Researcher: The target is an EfeO-type cupredoxin-like domain-containing protein from Mycobacteriales: MLAAAFLSGCGGDTQSSSQSAAPLTPLPVVTSAAPASGGDIVISNMSYTVPPSVKPGQQLTIVNNDSENHTVTADANNEFDVRISGGGGRETLTAPTTPGTYPFHCKYHANMQGVLTVA

The starting binder is this nanobody: QVQLQESGGGLVQPGGSLRLSCAASGDTSGIIIVGWYRQAPGHQRELVAVKQTGYSPVYTESVKGRFTISRDNARKMVYLQMNSLKPEDTAVYYCNAIQAKIYSSGTKLYQYWGQGTQVTVSS

Predicted structure:
């Protein structure tokens, strides 16, 4: 009967092949969001790491791991504007209460941008 | 520049289904987030669904389980499948996209909106 089985057959290839392997990493969450820093939004290397989404009105912690000062400033409507000192500064941002996507930037660094998704 | 055009709205009875389509044209490279919003008379525009490249879709609570956003990059289309429609879903539905452009000095984000398509669910 079934010899073949098995072999293990699959190891690694699941699908896709494609590009594969990575998909099987059990680290789901890579927490693309802010891992180790202990914050919900993490600033490092002149870039933001932002969770994929947050709830309306959620309190978020922002941690700035760069030596430079940065802000998390909404692109429109002044919906939030939080300054975070360099050197590990931490501040709180309350997410907007209306669900939506909210692009934001640093006021000191024009090409430092992110998006907060409230759902 | 990106242009977005919705279609597929219409009148439907409660419990019915519709599929909205959003065609993107122009320089569509770098679109990293697509979404659907809706606005009923007298209300603010609200998020319905959003899909960011590399992440599972996110939905507002009132539509979870009934609506599905999807994207076909080859055809430059974004869809919203709406099942089990209720009168409260009556609204103008808008397609939204956020495009990232990478420059030597950093990344800039640009946001685009369609003109909307009406969905009416009447009892």
């Amino acid at each position: 009967m079934l010899a073949a089985a098995f072999l293990s057959g699959c190891g690694g290839d699941t699908q896709s092949s494609s590009q594969s392997a990575a998909p099987l990493t059990p680290l789901p969450v890579v927490t693309s969001a802010a891992p180790a820093s202990g914050g919900d939004i993490v600033i490092s290397n002149m870039s933001y790491t932002v969770p994929p989404s947050v709830k309306p009105g959620q309190q978020l912690t922002i941690v700035n791991n760069d030596s430079e000062n940065h802000t998390v400033t909404a692109d429109a409507n002044n919906e939030f504007d939080v300054r975070i000192s360099g050197g590990g500064g931490r501040e709180t941002l309350t997410a907007p209460t209306t669900p939506g996507t909210y692009p934001f930037h640093c006021k000191y660094h024009a090409n430092m941008q992110g998006v907060l998704t409230v759902a | 520049q990106v242009q977005l055009q919705e279609s597929g709205g219409g009148l439907v009875q409660p419990g019915g289904s519709l599929r909205l389509s959003c065609a993107a044209s122009g320089d569509t490279s770098g679109i990293i987030i697509v979404g659907w919003y809706r606005q009923a008379p007298g209300h603010q525009r609200e998020l319905v669904a959003v899909k960011q490249t590399g992440y599972s879709p996110v939905y507002t609570e009132s539509v979870k389980g009934r609506f599905t956003i999807s994207r076909d990059n080859a055809r430059k289309m974004v869809y919203l499948q709406m099942n089990s429609l209720k009168p409260e879903d009556t609204a103008v539905y808008y397609c939204n996209a956020i495009q990232a452009k990478i420059y030597s000095s950093g990344t800039k984000l640009y946001q685009y909106w369609g003109q909307g398509t009406q969905v009416t669910v009447s009892s």

With residues numbered sequentially along each chain, where is the site?

Modeller: It spans several target strands and their adjoining loops. The binder's Ile33 and Ile98 meet target Val115, while framework Tyr37 and Leu47 cover the area around target Gly100. CDR2 lies by target Ser32 and Ser53, and CDR3 hydrogen bonds to target Asn111 and Gln113. All structures and outcomes here are computed predictions, untested by experiment.

Researcher: What does the first round's edit, Val50Thr in CDR2, do?

Modeller: It is predicted to impair binding. The valine only grazes target Thr101 and Thr117, and with threonine the nanobody cannot be placed reliably. A hydroxyl may be unwelcome where a methyl sits. The start remains the working design.

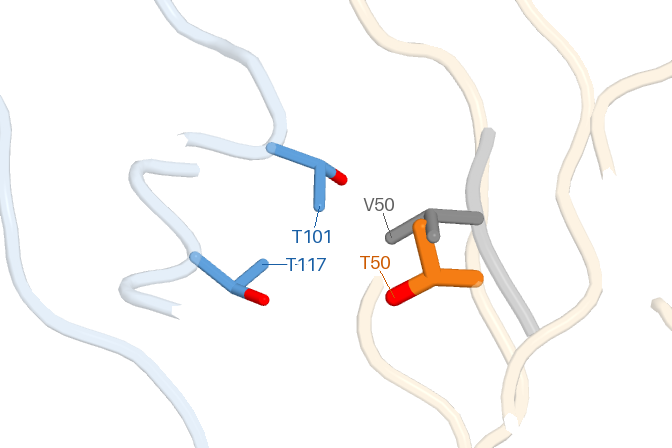
Val50Thr, with the old side chain gray, the new one orange, and target Thr101 and Thr117 blue. Here and below, any dashes link polar atoms that lie close in one sampled model; the text goes by what most predictions agree on, which may be fewer bonds.

Researcher: And Ile33Val, in CDR1?

Modeller: That gives a far better predicted binder, which becomes the working design. Both side chains rest on target Val115, but the nanobody shifts. Binder Tyr55 gains a hydrogen bond to the backbone of target Val50, and binder Thr107 switches its backbone pairing from target Asn111 to Ala110. Binder Ile98 and Ser105 lose contacts, yet being one carbon smaller probably lets the whole face settle better.

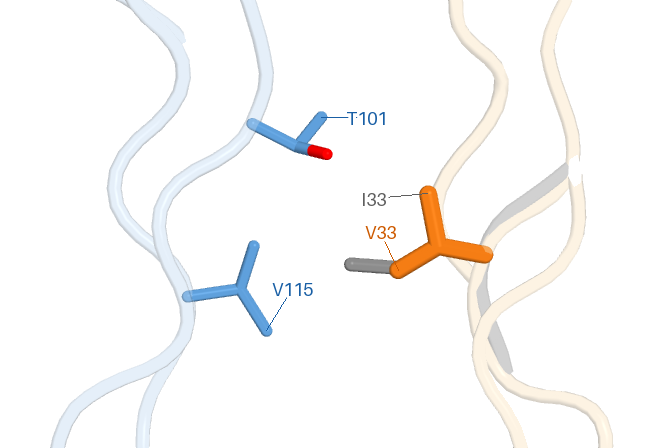
Ile33Val near target Thr101 and Val115, with the old binder laid onto the new pose.

Researcher: What about Gln52Phe with Ala100Ile?

Modeller: The pair is predicted to impair binding severely and is dropped. Gln52 in CDR2 brushes target Val115 and Thr117, while Ala100 in CDR3 has no lasting contact. The variant has no dependable placement. Added hydrophobic bulk may disturb the fit, but either edit could be responsible.

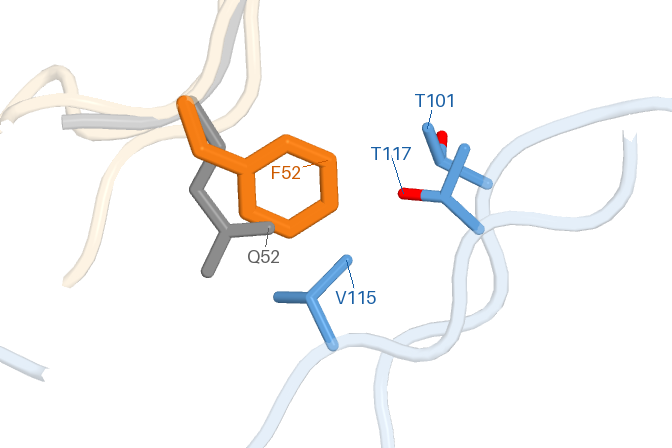
Gln52Phe laid onto the earlier pose, beside target Thr101, Val115 and Thr117.

Researcher: And Ala100Met alone?

Modeller: Predicted binding is essentially unchanged, and alanine stays. Neither side chain engages the target steadily, which may explain the tolerance, although the pose moves and binder Thr107 gains a backbone hydrogen bond to target Asn111.

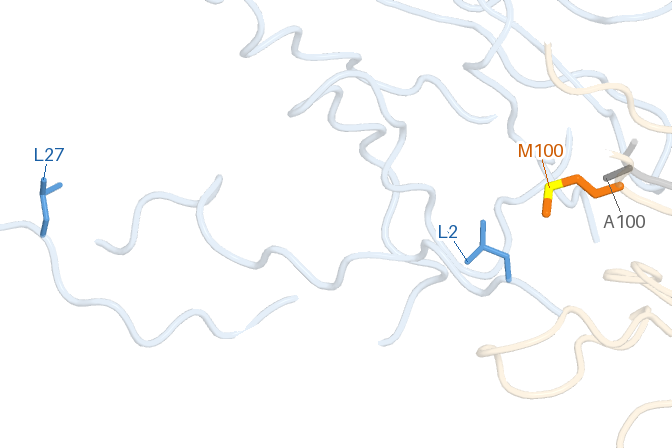
Ala100Met with target Leu2 and Leu27.

Researcher: How do Gly54His and Ile102Tyr fare?

Modeller: They make a much poorer predicted binder, so neither is kept. Gly54 in CDR2 skims target Thr31, and Ile102 in CDR3 has no steady partner. The variant's position is too uncertain to read contacts from. Glycine allows turns that other residues resist, so loop strain is one possibility.

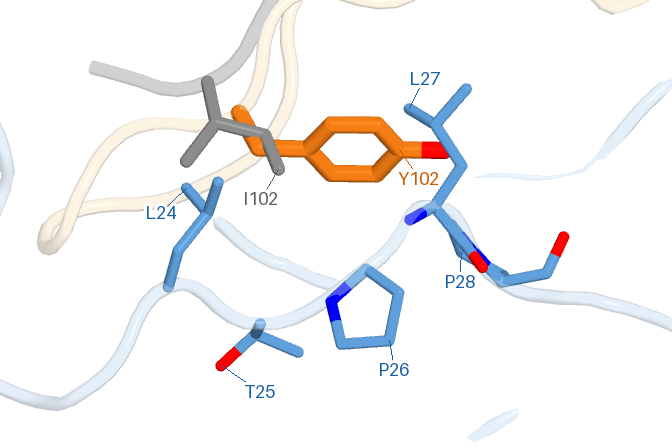
Ile102Tyr laid onto the earlier pose, with target Leu24 through Pro28.

Researcher: What comes of Tyr55Leu with Leu109Pro?

Modeller: Together they are predicted to improve binding, and both join the working design. In CDR2, Leu55 stays against target Pro52 but gives up tyrosine's hydrogen bond. In CDR3, Pro109 lies against target Asp75 and Pro103, where leucine meets Pro103 and Gln113. As the pose adjusts, binder Val50 reaches target Thr117 and binder Gln52 bonds to the backbone of target Val115. Proline may also stiffen the loop, though this round cannot divide the credit.

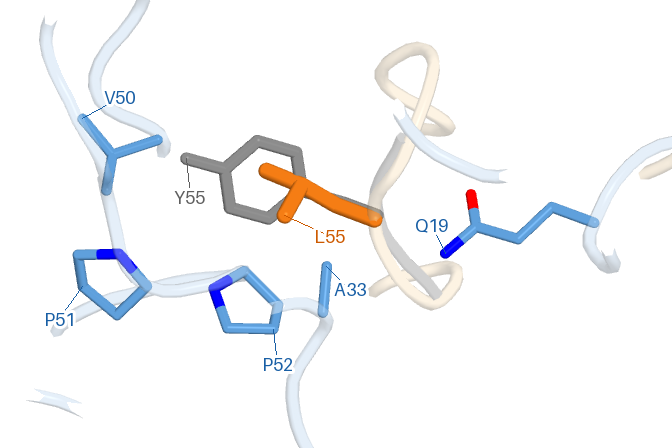
Tyr55Leu near target Val50, Pro51 and Pro52, with the old binder laid onto the new pose.

Researcher: And Leu55Tyr with Gln99His?

Modeller: This is a poorer predicted binder and is set aside. Tyrosine recovers its bond to the backbone of target Val50, but binder Gln52 loses its own bond, and binder Pro109 leaves target Asp75 and Pro103. Position 99 in CDR3 has no stable contact before or after.

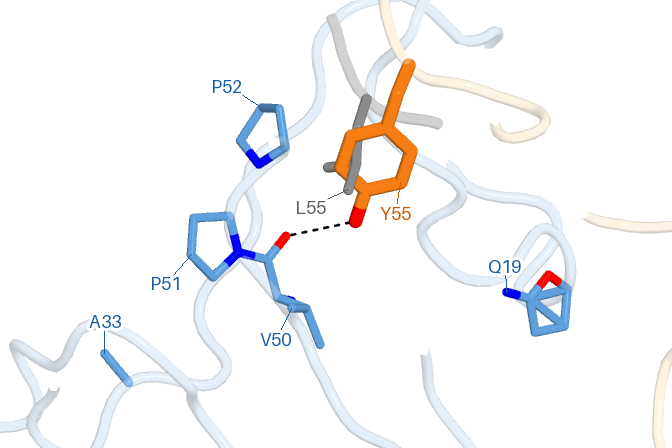
Leu55Tyr with target Gln19, Ala33 and Val50 through Pro52.

Researcher: What does Leu55Tyr do by itself?

Modeller: It too is predicted to impair binding, so leucine stays. The tyrosine hydrogen bond returns, but binder Val50, Gln52 and Val58 lose contacts with target Thr117, Val115 and Pro52, respectively. This isolates a benefit of leucine in this background, probably because it covers target Pro52 while letting the rest of CDR2 sit closer.

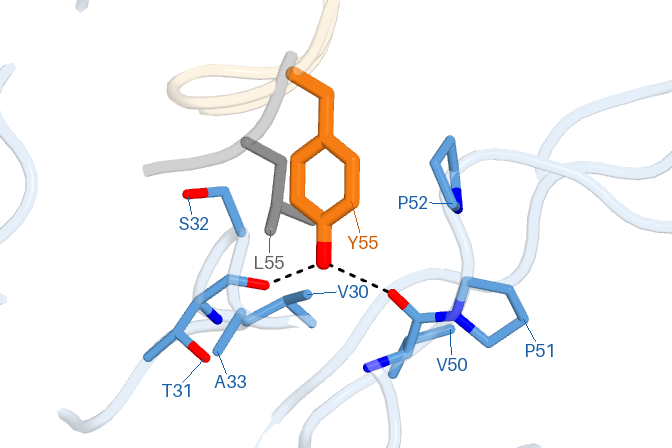
Leu55Tyr with target Val30 through Ala33 and Val50 through Pro52.

Researcher: How about Ser56Glu and Gln111Ser?

Modeller: They yield a better predicted binder, the new working design. Ser56 in CDR2 hardly reaches target Pro52, whereas glutamate lies against it, plausibly using its longer carbon stem. In CDR3, Ser111 gives up glutamine's faint contact with target Thr101. The pose also moves, and either edit could supply the gain.

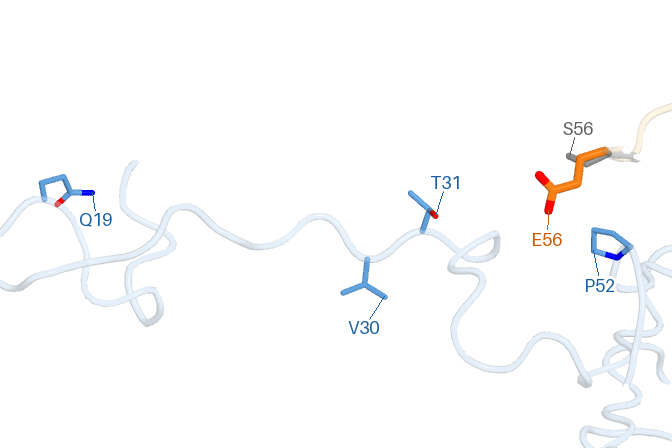
Ser56Glu with target Gln19, Val30, Thr31 and Pro52.

Researcher: What happens with Ile98His, in CDR3?

Modeller: The edit is predicted to impair binding and is not kept. Isoleucine lightly touches target Thr101, Pro103 and Val115. Histidine presses on that proline, while binder Pro109 loses target Pro103 and Gln113, and binder Thr107 loses its backbone pairing. The ring seems to displace its own neighbours.

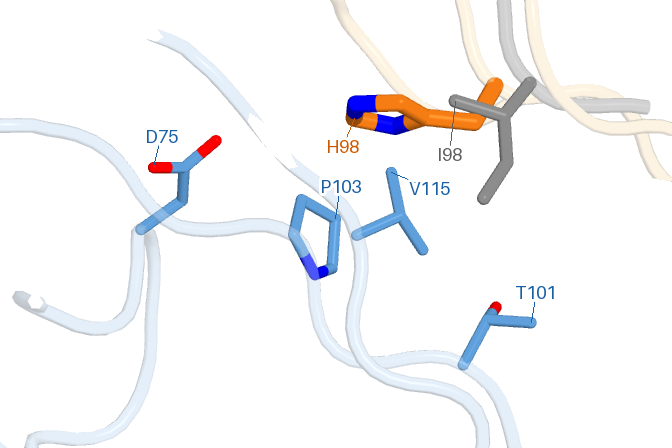
Ile98His among target Asp75, Thr101, Pro103 and Val115.

Researcher: And Glu56Leu with Gly106Leu?

Modeller: The result is a poorer predicted binder, leaving the working design unchanged. Binder Leu56 retains little of glutamate's contact with target Pro52. In CDR3, Leu106 loses glycine's light touch on target Ala110 and Asn111. Binder Ile98 packs more closely, but that apparently cannot offset losses that include the backbone bond from binder Thr107 to target Ala110.

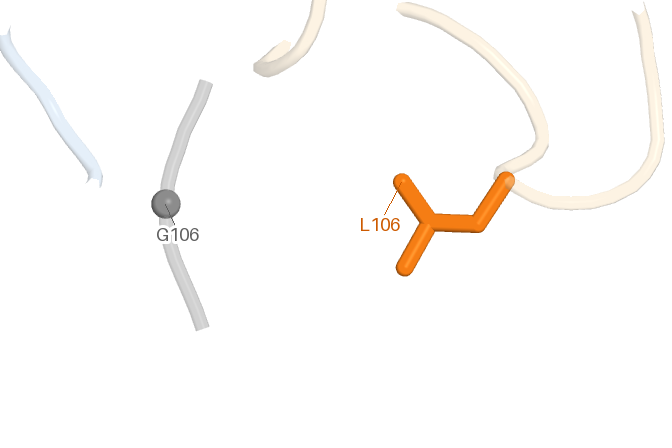
Gly106Leu, with the old binder laid onto the new pose and no target residue near enough to draw.

Researcher: What does Val58Leu do in CDR2?

Modeller: It is predicted to impair binding greatly, so valine stays. Valine fits against target Pro52 and Ser53, while the leucine variant finds no trustworthy pose. That suggests little room for a longer, differently branched side chain.

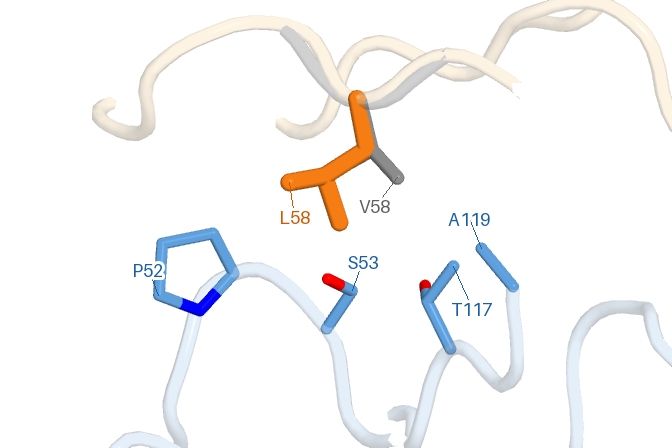
Val58Leu laid onto the earlier pose, by target Pro52, Ser53, Thr117 and Ala119.

Researcher: And Gly106Arg?

Modeller: It makes a poorer predicted binder and is discarded. Arginine rests on target Ala110, which glycine only brushes, so the contacts do not explain the result. The loop may need glycine's backbone freedom, which would also fit the round with leucine here.

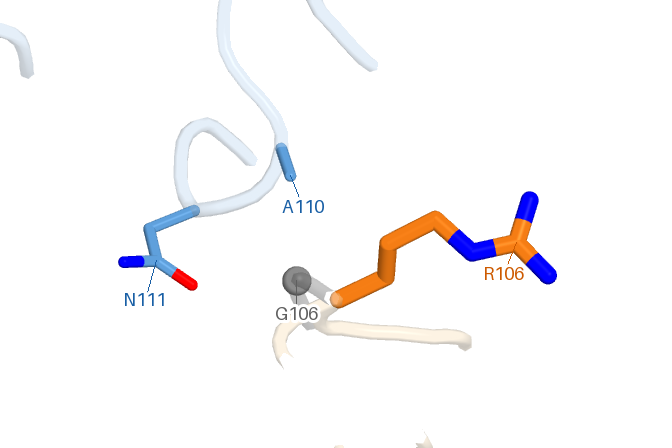
Gly106Arg near target Ala110 and Asn111, with the old binder laid onto the new pose.

Researcher: What about Val50Thr with Pro109Ala?

Modeller: The combination is predicted to impair binding, and neither edit carries forward. Binder Thr50 keeps target Thr101 but loses Thr117. Binder Ala109 keeps target Pro103 and gains a backbone hydrogen bond to Asp75, but loses Gln113. New contacts elsewhere apparently do not compensate, and each edit's share is unknown.

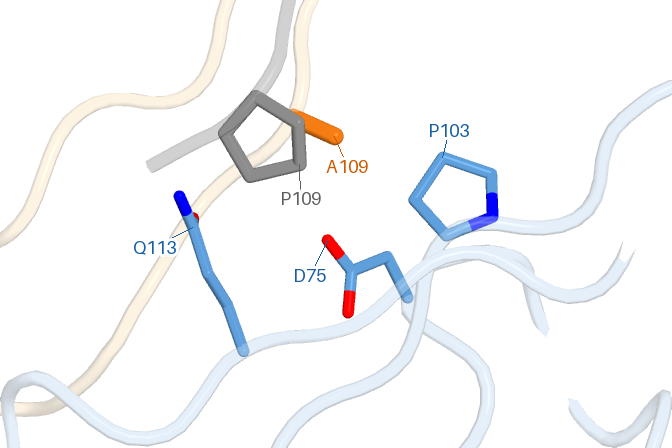
Pro109Ala with target Asp75, Pro103 and Gln113.

Researcher: And Pro109Trp?

Modeller: That is a poorer predicted binder, so proline remains. Tryptophan keeps proline's partners, extends to target Gly114 and Val115, and hydrogen bonds to target Asp75. These richer contacts leave the outcome unexplained, though the shifted pose or a looser loop may carry a cost.

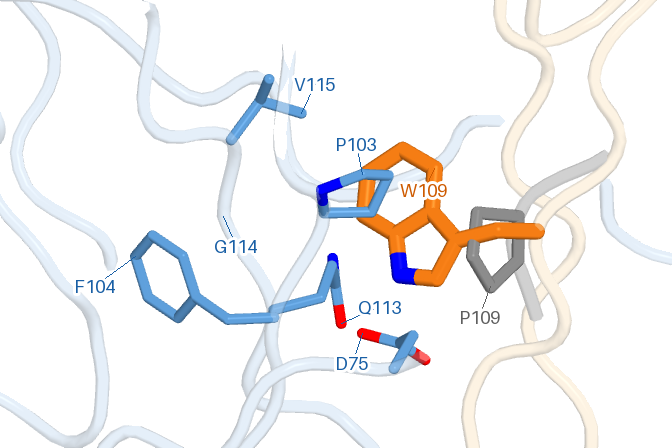
Pro109Trp near target Asp75, Pro103 and Gln113 through Val115, with the old binder laid onto the new pose.

Researcher: How do Gly30Asn and Thr107Glu fare?

Modeller: They are predicted to impair binding and are dropped. Position 30 in CDR1 has no steady contact either way. Binder Thr107 bonds through its backbone to target Ala110 and Asn111, and glutamate loses both bonds as CDR3 finds other contacts. Loop rearrangement is the likelier cause, although the edits are not separated.

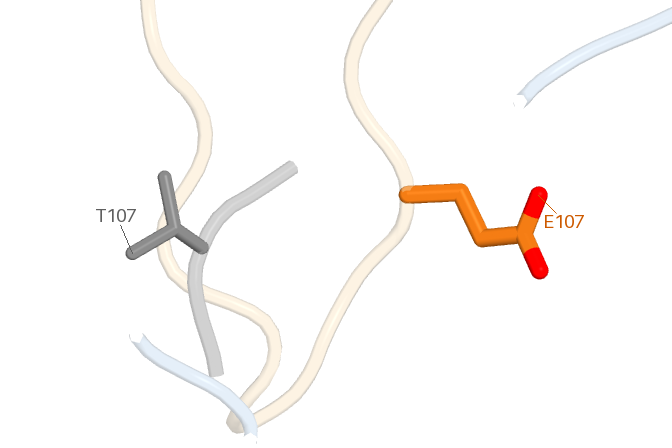
Thr107Glu, with the old binder laid onto the new pose and no target residue near enough to draw.

Researcher: Which design is best overall?

Modeller: The one carrying Ile33Val, Tyr55Leu, Ser56Glu, Leu109Pro and Gln111Ser. It is a far better predicted binder than the start, with an interface modelled at moderate confidence. Its sequence is: QVQLQESGGGLVQPGGSLRLSCAASGDTSGIIVVGWYRQAPGHQRELVAVKQTGLEPVYTESVKGRFTISRDNARKMVYLQMNSLKPEDTAVYYCNAIQAKIYSSGTKPYSYWGQGTQVTVSS

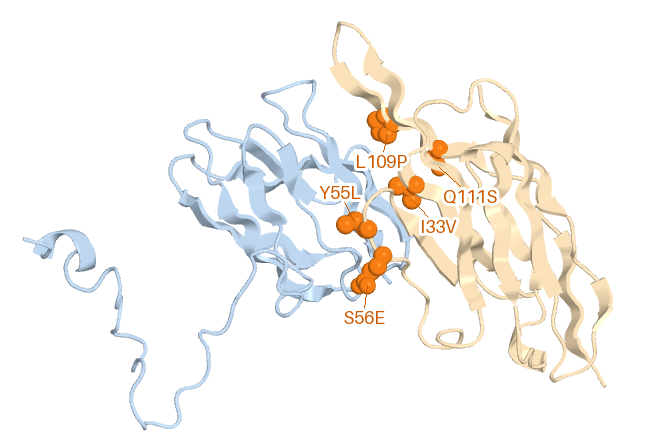
The final complex, with the target pale blue, the binder pale orange and side chains that differ from the start as orange spheres.

Researcher: What does this target want from a binder?

Modeller: The predictions favor compact nonpolar side chains: binder Val33 on target Val115, Val50 on target Thr101 and Thr117, and Leu55 and Val58 around target Pro52, with binder Glu56 alongside. Framework Tyr37 and Leu47 cover target Gly100, and binder Gln52 offers a polar group to the backbone of target Val115. In CDR3, they favor Gly106, Thr107 with its backbone bonded to target Ala110 and Asn111, and Pro109 against target Pro103.

They disfavor extra bulk at binder positions 33, 55, 58, 106 and 109, threonine at 50 and histidine at 98. An added hydrogen bond or contact is not enough to improve predicted binding, especially when it unseats neighbouring residues.